# Mutations in a nanobody directed at an enterococcal NTF2 family protein

The target was a nuclear transport factor 2 family protein from an unclassified Enterococcus, possibly a single domain of it: MKKSEETMVLMAYRNHYRWMIEADIEKLEQSLAPTFFLQHMSGLKQEKAVWLAEIASGGMNYLASHEDWVDTKIEGEKAELVGRNKVEAIIHENQGTWRLQLKMSFEKINGQWIILQAIASMY

The starting binder was a nanobody (VHH): QVQLVEYGGGSVQAGGYLRLSCVASGSISSILLRGWYRQAPGKERELVASIFSSGSIYYADSVKGRFTISRDNAKNTVYLQMNSLKPEDTAVYYCAAIPRKGKGKLYWGQGTQVTVSS

The site spanned two largely helical stretches of the target. One, from Ile21 to Glu29, was rich in acidic side chains. The other, from Glu47 to Ser57, presented several alanines, with Asn61 and Tyr62 on a nearby strand. The binder's CDR3 bridged both stretches, while CDR1 lay against the first and CDR2 reached target Glu29, Pro34 and Glu47 to Ala49. Residues are numbered sequentially along each chain, not by an antibody scheme.

All structures and binding outcomes here were computed, and none came from an assay. Each trial was compared with the parent sequence, meaning the best design up to that point.

Trial 1. The predicted affinity conferred by Leu32→Phe, in CDR1, trailed far behind that of the parent sequence. Leucine had rested against target Ile25 and Glu26, whereas the variant could not be placed reliably on the target. A rigid aromatic ring may have been too bulky for this spot.

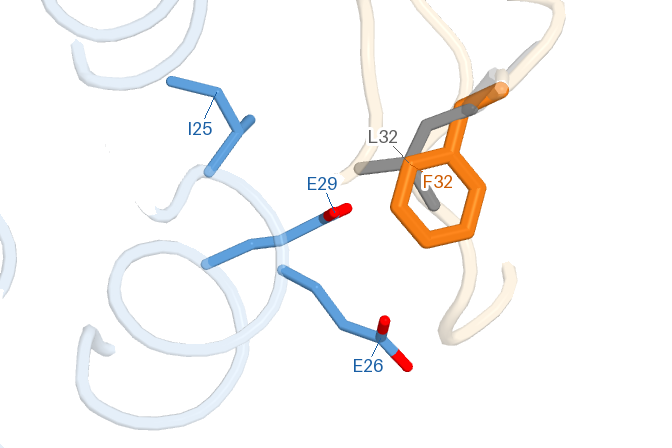
Leu32→Phe near target Ile25, Glu26 and Glu29, with the old side chain in gray, the new one in orange and target residues in blue. Each close-up shows one of several predicted models, with close polar atoms joined by dashes; only those that persist from model to model count as bonds in the text.

Trial 2. By the model's reckoning, the variant carrying Ser56→Arg in CDR2 and Lys101→Gln in CDR3 was a much weaker binder than the parent sequence. Ser56 had touched target Pro34, and Lys101 had formed a salt bridge with target Glu22 while lying against Asp24. No dependable binding mode emerged. Glutamine could not keep the ion pair, and arginine brought positive charge near target Lys48, but the two effects could not be separated.

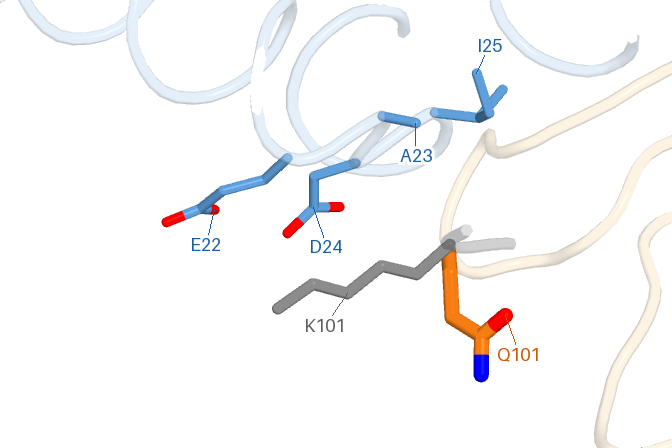
Lys101→Gln, laid onto the earlier design's pose, with target Glu22, Ala23, Asp24 and Ile25.

Trial 3. Under Arg34→Lys in CDR1 and Ser56→Glu, the modelled interface became stronger. Position 34 gave up its salt bridge with target Glu29 and kept no steady contact. Glu56 retained the contact with target Pro34 and paired with Lys48, although it sat close to the like-charged Glu29. Elsewhere, binder Phe52 shifted from target Lys48 to Leu52, and binder Tyr58 gained contact with Ala49. Binder Ser53 and Tyr58 each lost a hydrogen bond, and binder Asp61 came near target Glu47. Neither mutation could be credited alone, and both entered the parent sequence.

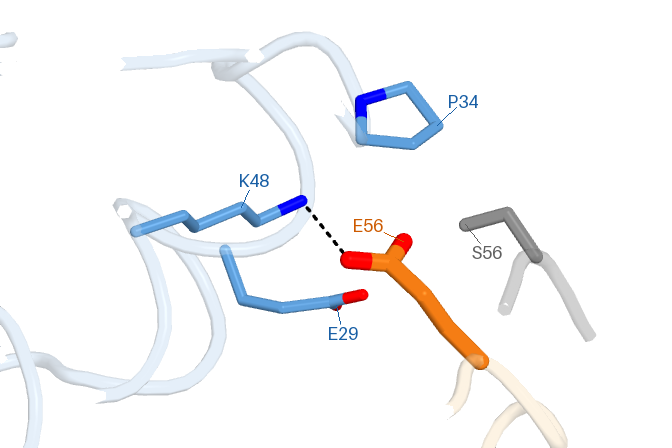
Ser56→Glu with target Glu29, Pro34 and Lys48.

Trial 4. For predicted binding, Arg100→Val in CDR3 was very harmful. Arginine had formed a salt bridge with target Glu26, and its backbone had hydrogen-bonded to the backbones of Ile25 and Glu26. With valine, the complex had no trustworthy geometry. The short, branched side chain could not supply the charge and may also have disturbed the backbone pairing.

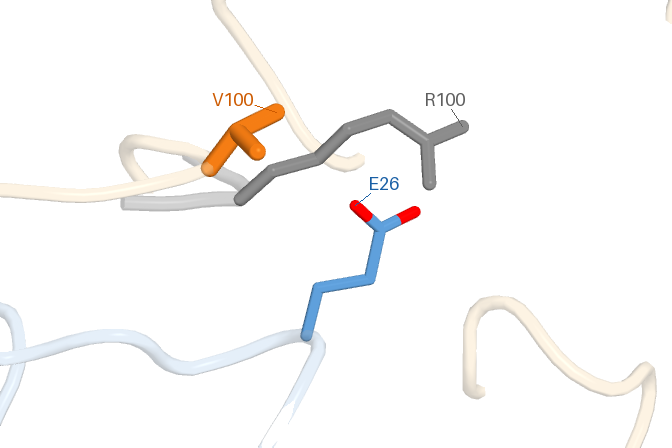
Arg100→Val with target Glu26.

Trial 5. Once Glu56→Asn was introduced, the nanobody was predicted to bind far more weakly. Asparagine replaced the repulsion from target Glu29 with a hydrogen bond, but lost both the Lys48 salt bridge and the Pro34 contact. Those interactions apparently mattered more than relief from the neighboring charge.

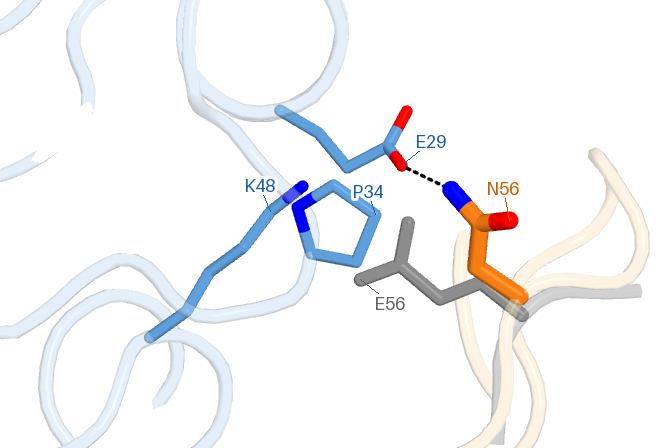
Glu56→Asn with target Glu29, Pro34 and Lys48.

Trial 6. The computed affinity conferred by Glu56→Asn together with Ile98→Val, in CDR3, fell below that of the parent sequence. Asn56 again lacked the contacts with target Lys48 and Pro34, and only grazed Glu29. Ile98 had packed against target Ala53, whereas the shorter valine just brushed Ile25 and Ala56. The contacts did not explain why the pair fared less badly than Glu56→Asn alone.

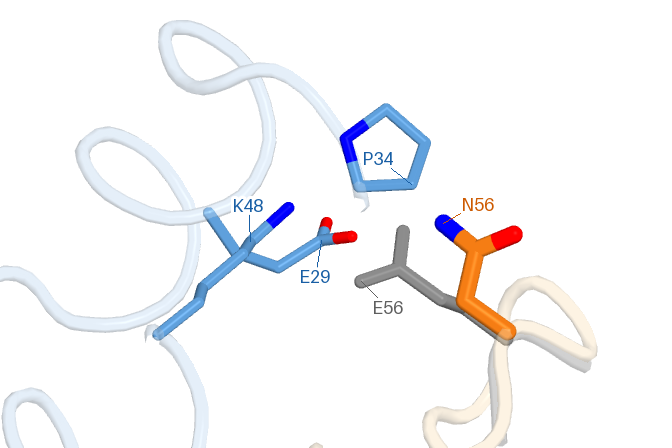
Glu56→Asn, from the double mutant, with target Glu29, Pro34 and Lys48.

Trial 7. The Lys105→Gly variant, altered in CDR3, was reckoned by the model to be a stronger binder than the parent sequence. Lysine had made only marginal contact with target Ala56. Glycine formed a backbone-to-backbone hydrogen bond with that residue, taking over the role from binder Gly104. Because glycine permits backbone angles that other residues resist, the loop may have settled more comfortably against the helix. The mutation was carried forward.

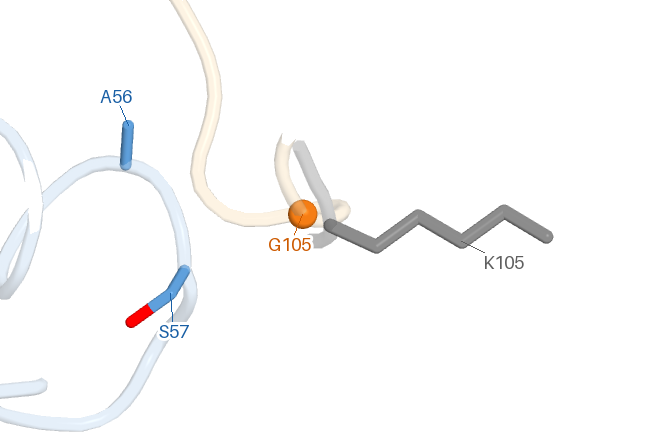
Lys105→Gly with target Ala56 and Ser57.

Trial 8. Under Lys103→Arg in CDR3, the modelled interface became neither stronger nor weaker. Both side chains lay against target Ala23 and Asn61 and hydrogen-bonded to Asn61 and the backbones of Ile21 and Tyr62. Either long, positively charged donor seemed adequate, and lysine stayed.

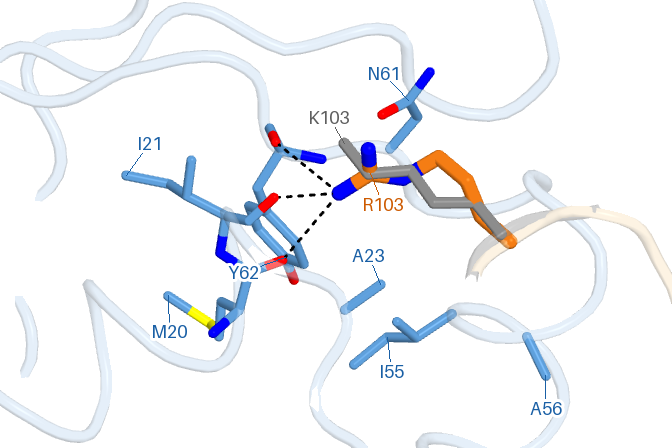
Lys103→Arg with target Met20, Ile21, Ala23, Ile55, Ala56, Asn61 and Tyr62.

Trial 9. For predicted binding to the target, Leu33→Met in CDR1 was beneficial. Leucine had made no steady contact, and methionine only just reached target Ala49. Binder Ile98 gained packing against target Ala56, while Lys103 lost its hydrogen bond to the Ile21 backbone. So faint a direct contact hardly explained the gain, which may have come from the flexible methionine letting CDR3 adjust. Met33 joined the parent sequence.

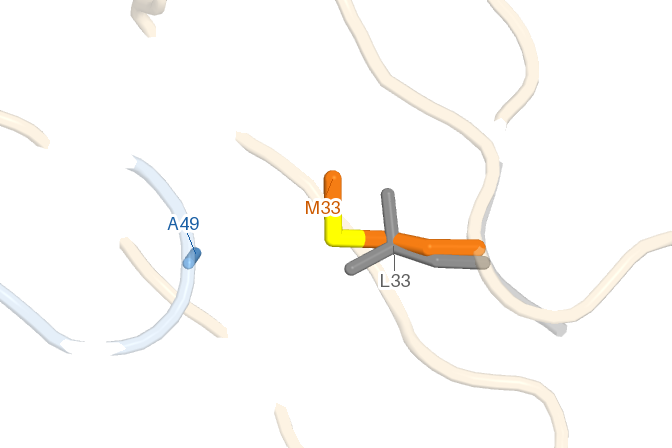
Leu33→Met with target Ala49.

Trial 10. With Lys101→Arg in place, the nanobody was expected to bind about as tightly as before. In this parent sequence, lysine simply lay against target Asp24. Arginine kept that contact and added a salt bridge to it, but binder Lys103 lost its hydrogen bond to the backbone of target Tyr62. The changes may have offset each other, and lysine was retained.

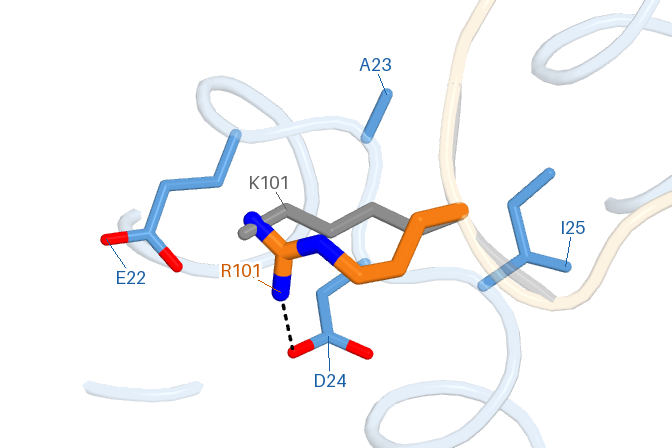
Lys101→Arg with target Glu22, Ala23, Asp24 and Ile25.

Trial 11. The predicted affinity conferred by Lys101→Tyr trailed that of the parent sequence. Tyrosine extended the packing from target Asp24 to Glu22 and Ala23, and hydrogen-bonded to the Glu22 backbone. Given that arginine had been tolerated, positive charge beside this acidic patch appeared to be worth more than additional contact.

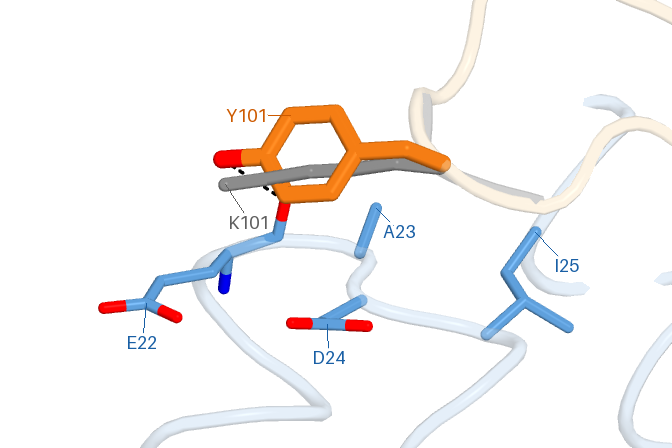
Lys101→Tyr with target Glu22, Ala23, Asp24 and Ile25.

Trial 12. By the model's reckoning, the Gly105→Tyr variant was a weaker binder than the parent sequence. Tyrosine scarcely met target Ala56, and the backbone hydrogen bond to that residue passed back to binder Gly104. Lysine had produced the same arrangement, suggesting that a large side chain here held the loop in a less favorable register.

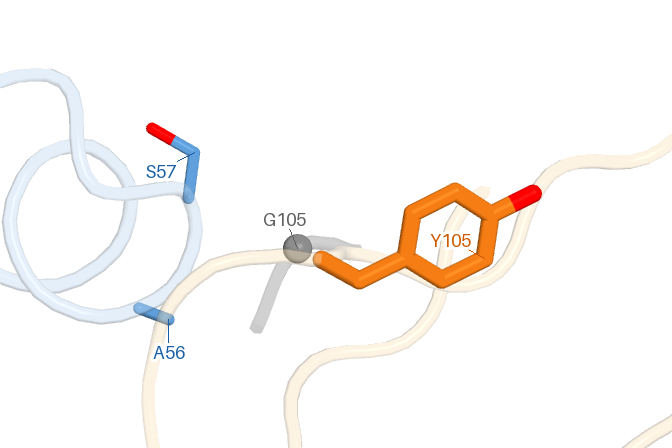
Gly105→Tyr with target Ala56 and Ser57.

Trial 13. Under Phe52→Tyr in CDR2 and Gly104→Ile in CDR3, the computed interface became much weaker. Phenylalanine had packed against target Glu29, Ala49 and Leu52, of which tyrosine kept only Glu29. Position 104 remained in glancing contact with target Ala56. Binder Ser54 gained a hydrogen bond to Glu29, but Ile98 left target Ala53 and Arg100 lost its backbone bonds to Ile25 and Glu26. A hydroxyl on a nonpolar surface, a stiffened loop, or both could have been responsible.

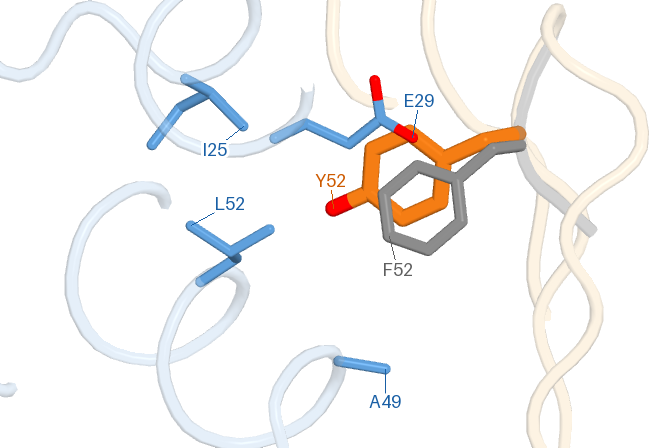
Phe52→Tyr with target Ile25, Glu29, Ala49 and Leu52.

Trial 14. Lys103→Arg, now tried with Met33 present, was inconsequential for predicted binding. Arginine matched lysine's contacts with target Ala23, Asn61 and Tyr62 and restored the hydrogen bond to the Ile21 backbone. That bond apparently added little, and the parent sequence stood.

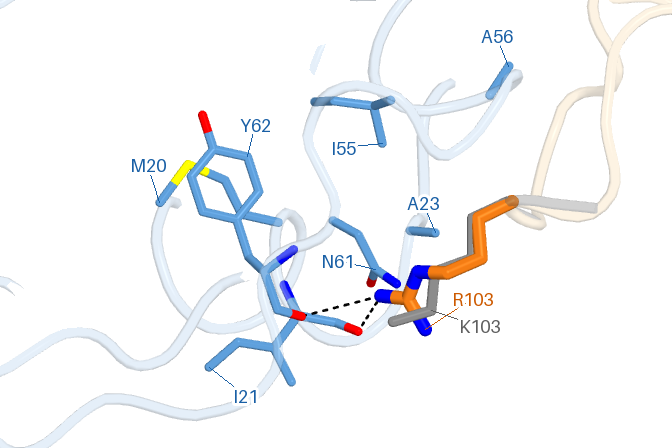
Lys103→Arg in the Met33 background, with target Met20, Ile21, Ala23, Ile55, Ala56, Asn61 and Tyr62.

Trial 15. Once Leu32→Trp and the CDR3 mutation Gly102→Ile were introduced, the nanobody became a far weaker binder in the prediction. Leu32 had lain against target Ile25 and Glu26, and Gly102 had made a backbone hydrogen bond with Ala23. The variant found no credible placement. Tryptophan may have crowded the site, as suspected for phenylalanine, but replacing the loop glycine could have been equally damaging.

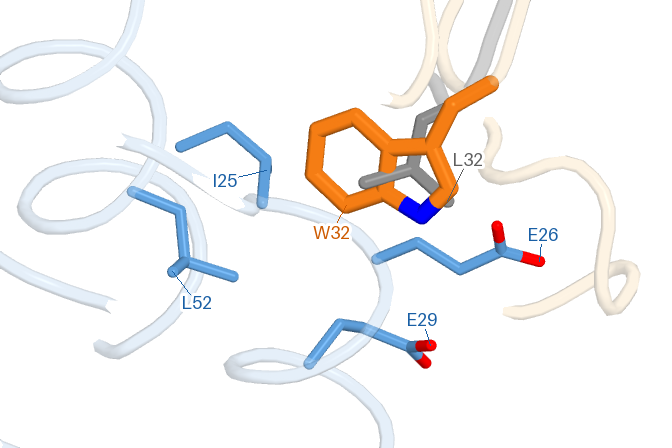
Leu32→Trp with target Ile25, Glu26, Glu29 and Leu52.

Trial 16. The modelled affinity conferred by Leu32→Gln and the CDR3 mutation Leu106→Tyr was lower than that of the parent sequence. Glutamine kept the contacts with target Ile25 and Glu26 and hydrogen-bonded to Glu29. Tyr106 kept target Ser57 but traded Ala56 for Ala53, whose backbone it also bonded. Binder Ser54, Lys101 and Lys103 gained polar contacts with target Glu29, Glu22 and Ile21, respectively. These additions did not explain the decline, though stripping water from the new polar groups may have been costly.

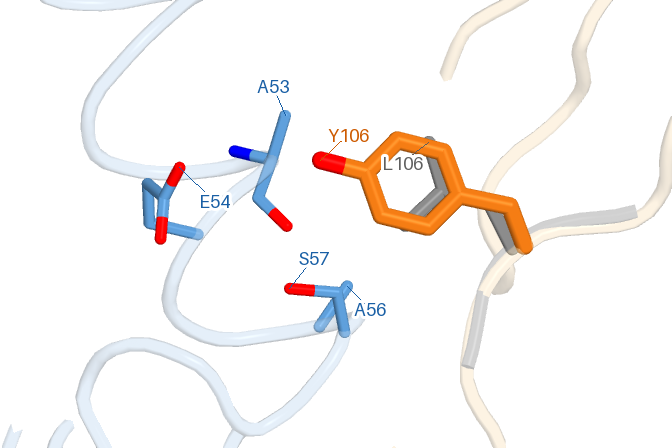
Leu106→Tyr with target Ala53, Glu54, Ala56 and Ser57.

Trial 17. The model rated the Leu106→Ile variant about as good a binder as the parent sequence. Isoleucine kept the contact with target Ser57 and exchanged Ala56 for Ala53. This small-residue face of the helix seemed to accept either aliphatic shape, and leucine remained.

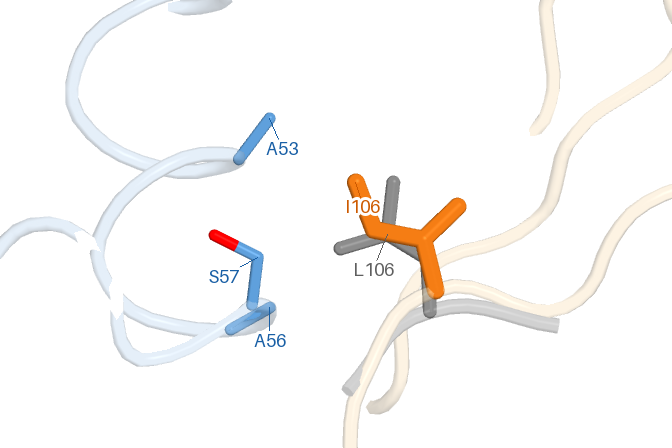
Leu106→Ile with target Ala53, Ala56 and Ser57.

Trial 18. Under Arg100→Gln, the predicted interface became weaker. Glutamine preserved the backbone bonds to target Ile25 and Glu26 and the packing against Glu26, losing only the salt bridge. This pointed to a contribution from the charge itself, while the larger loss with valine suggested that a long, unbranched stem also helped.

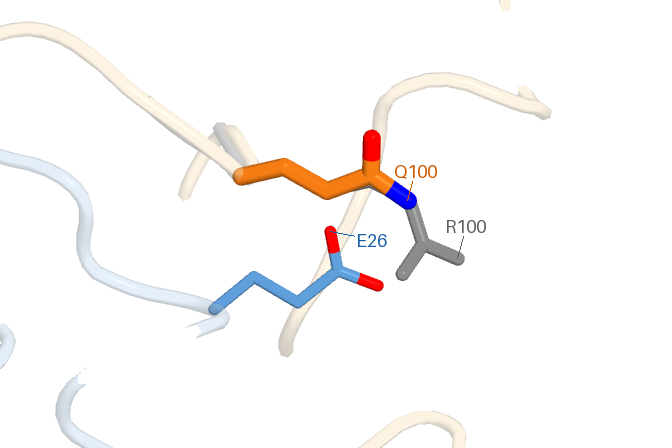
Arg100→Gln with target Glu26.

The best design was the product of trial 9 and carried Leu33→Met, Arg34→Lys, Ser56→Glu and Lys105→Gly. It was predicted to bind far better than the starting nanobody, with a confidently modelled interface. Its sequence was: QVQLVEYGGGSVQAGGYLRLSCVASGSISSILMKGWYRQAPGKERELVASIFSSGEIYYADSVKGRFTISRDNAKNTVYLQMNSLKPEDTAVYYCAAIPRKGKGGLYWGQGTQVTVSS

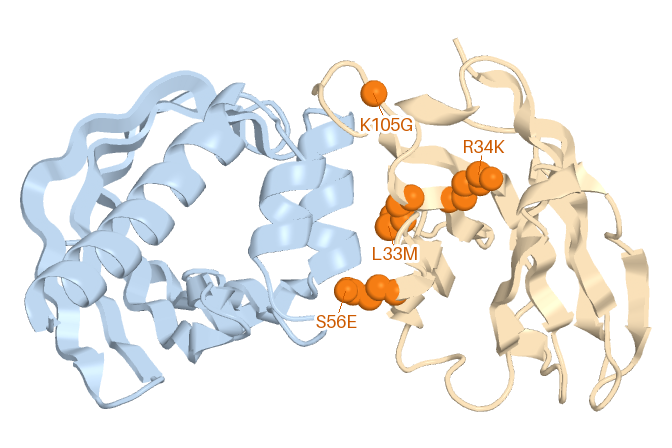
The whole final complex, with the target in pale blue, the binder in pale orange and the side chains that differ from the start as orange spheres.

The predictions favored a binder whose CDR3 brought positive charge to the target's acidic stretch: arginine at 100 against Glu26, and lysine or arginine at 101 beside Asp24. Either basic residue also served at 103, as a hydrogen-bond donor to target Asn61 and the Tyr62 backbone. The loop's own backbone paired with the target through Arg100, Gly102 and Gly105. Glycine was preferred at 105, while the glycines at 102 and 104 were replaced only in double mutants, both of which fared badly. In CDR2, glutamate at 56 was favored for reaching target Lys48 and Pro34, despite the nearby Glu29.

Nonpolar packing came from binder Leu32 on target Ile25 and Glu26, and from binder Leu47, Phe52, Tyr58 and Ile98 around target Ala49, Val50, Leu52 and Ala53. Leucine or isoleucine suited position 106, and methionine helped at 33, probably indirectly. The predictions argued against aromatic bulk at 32, large side chains at 105, and neutral replacements for the charges at 56, 100 and 101, even where a replacement brought a new hydrogen bond.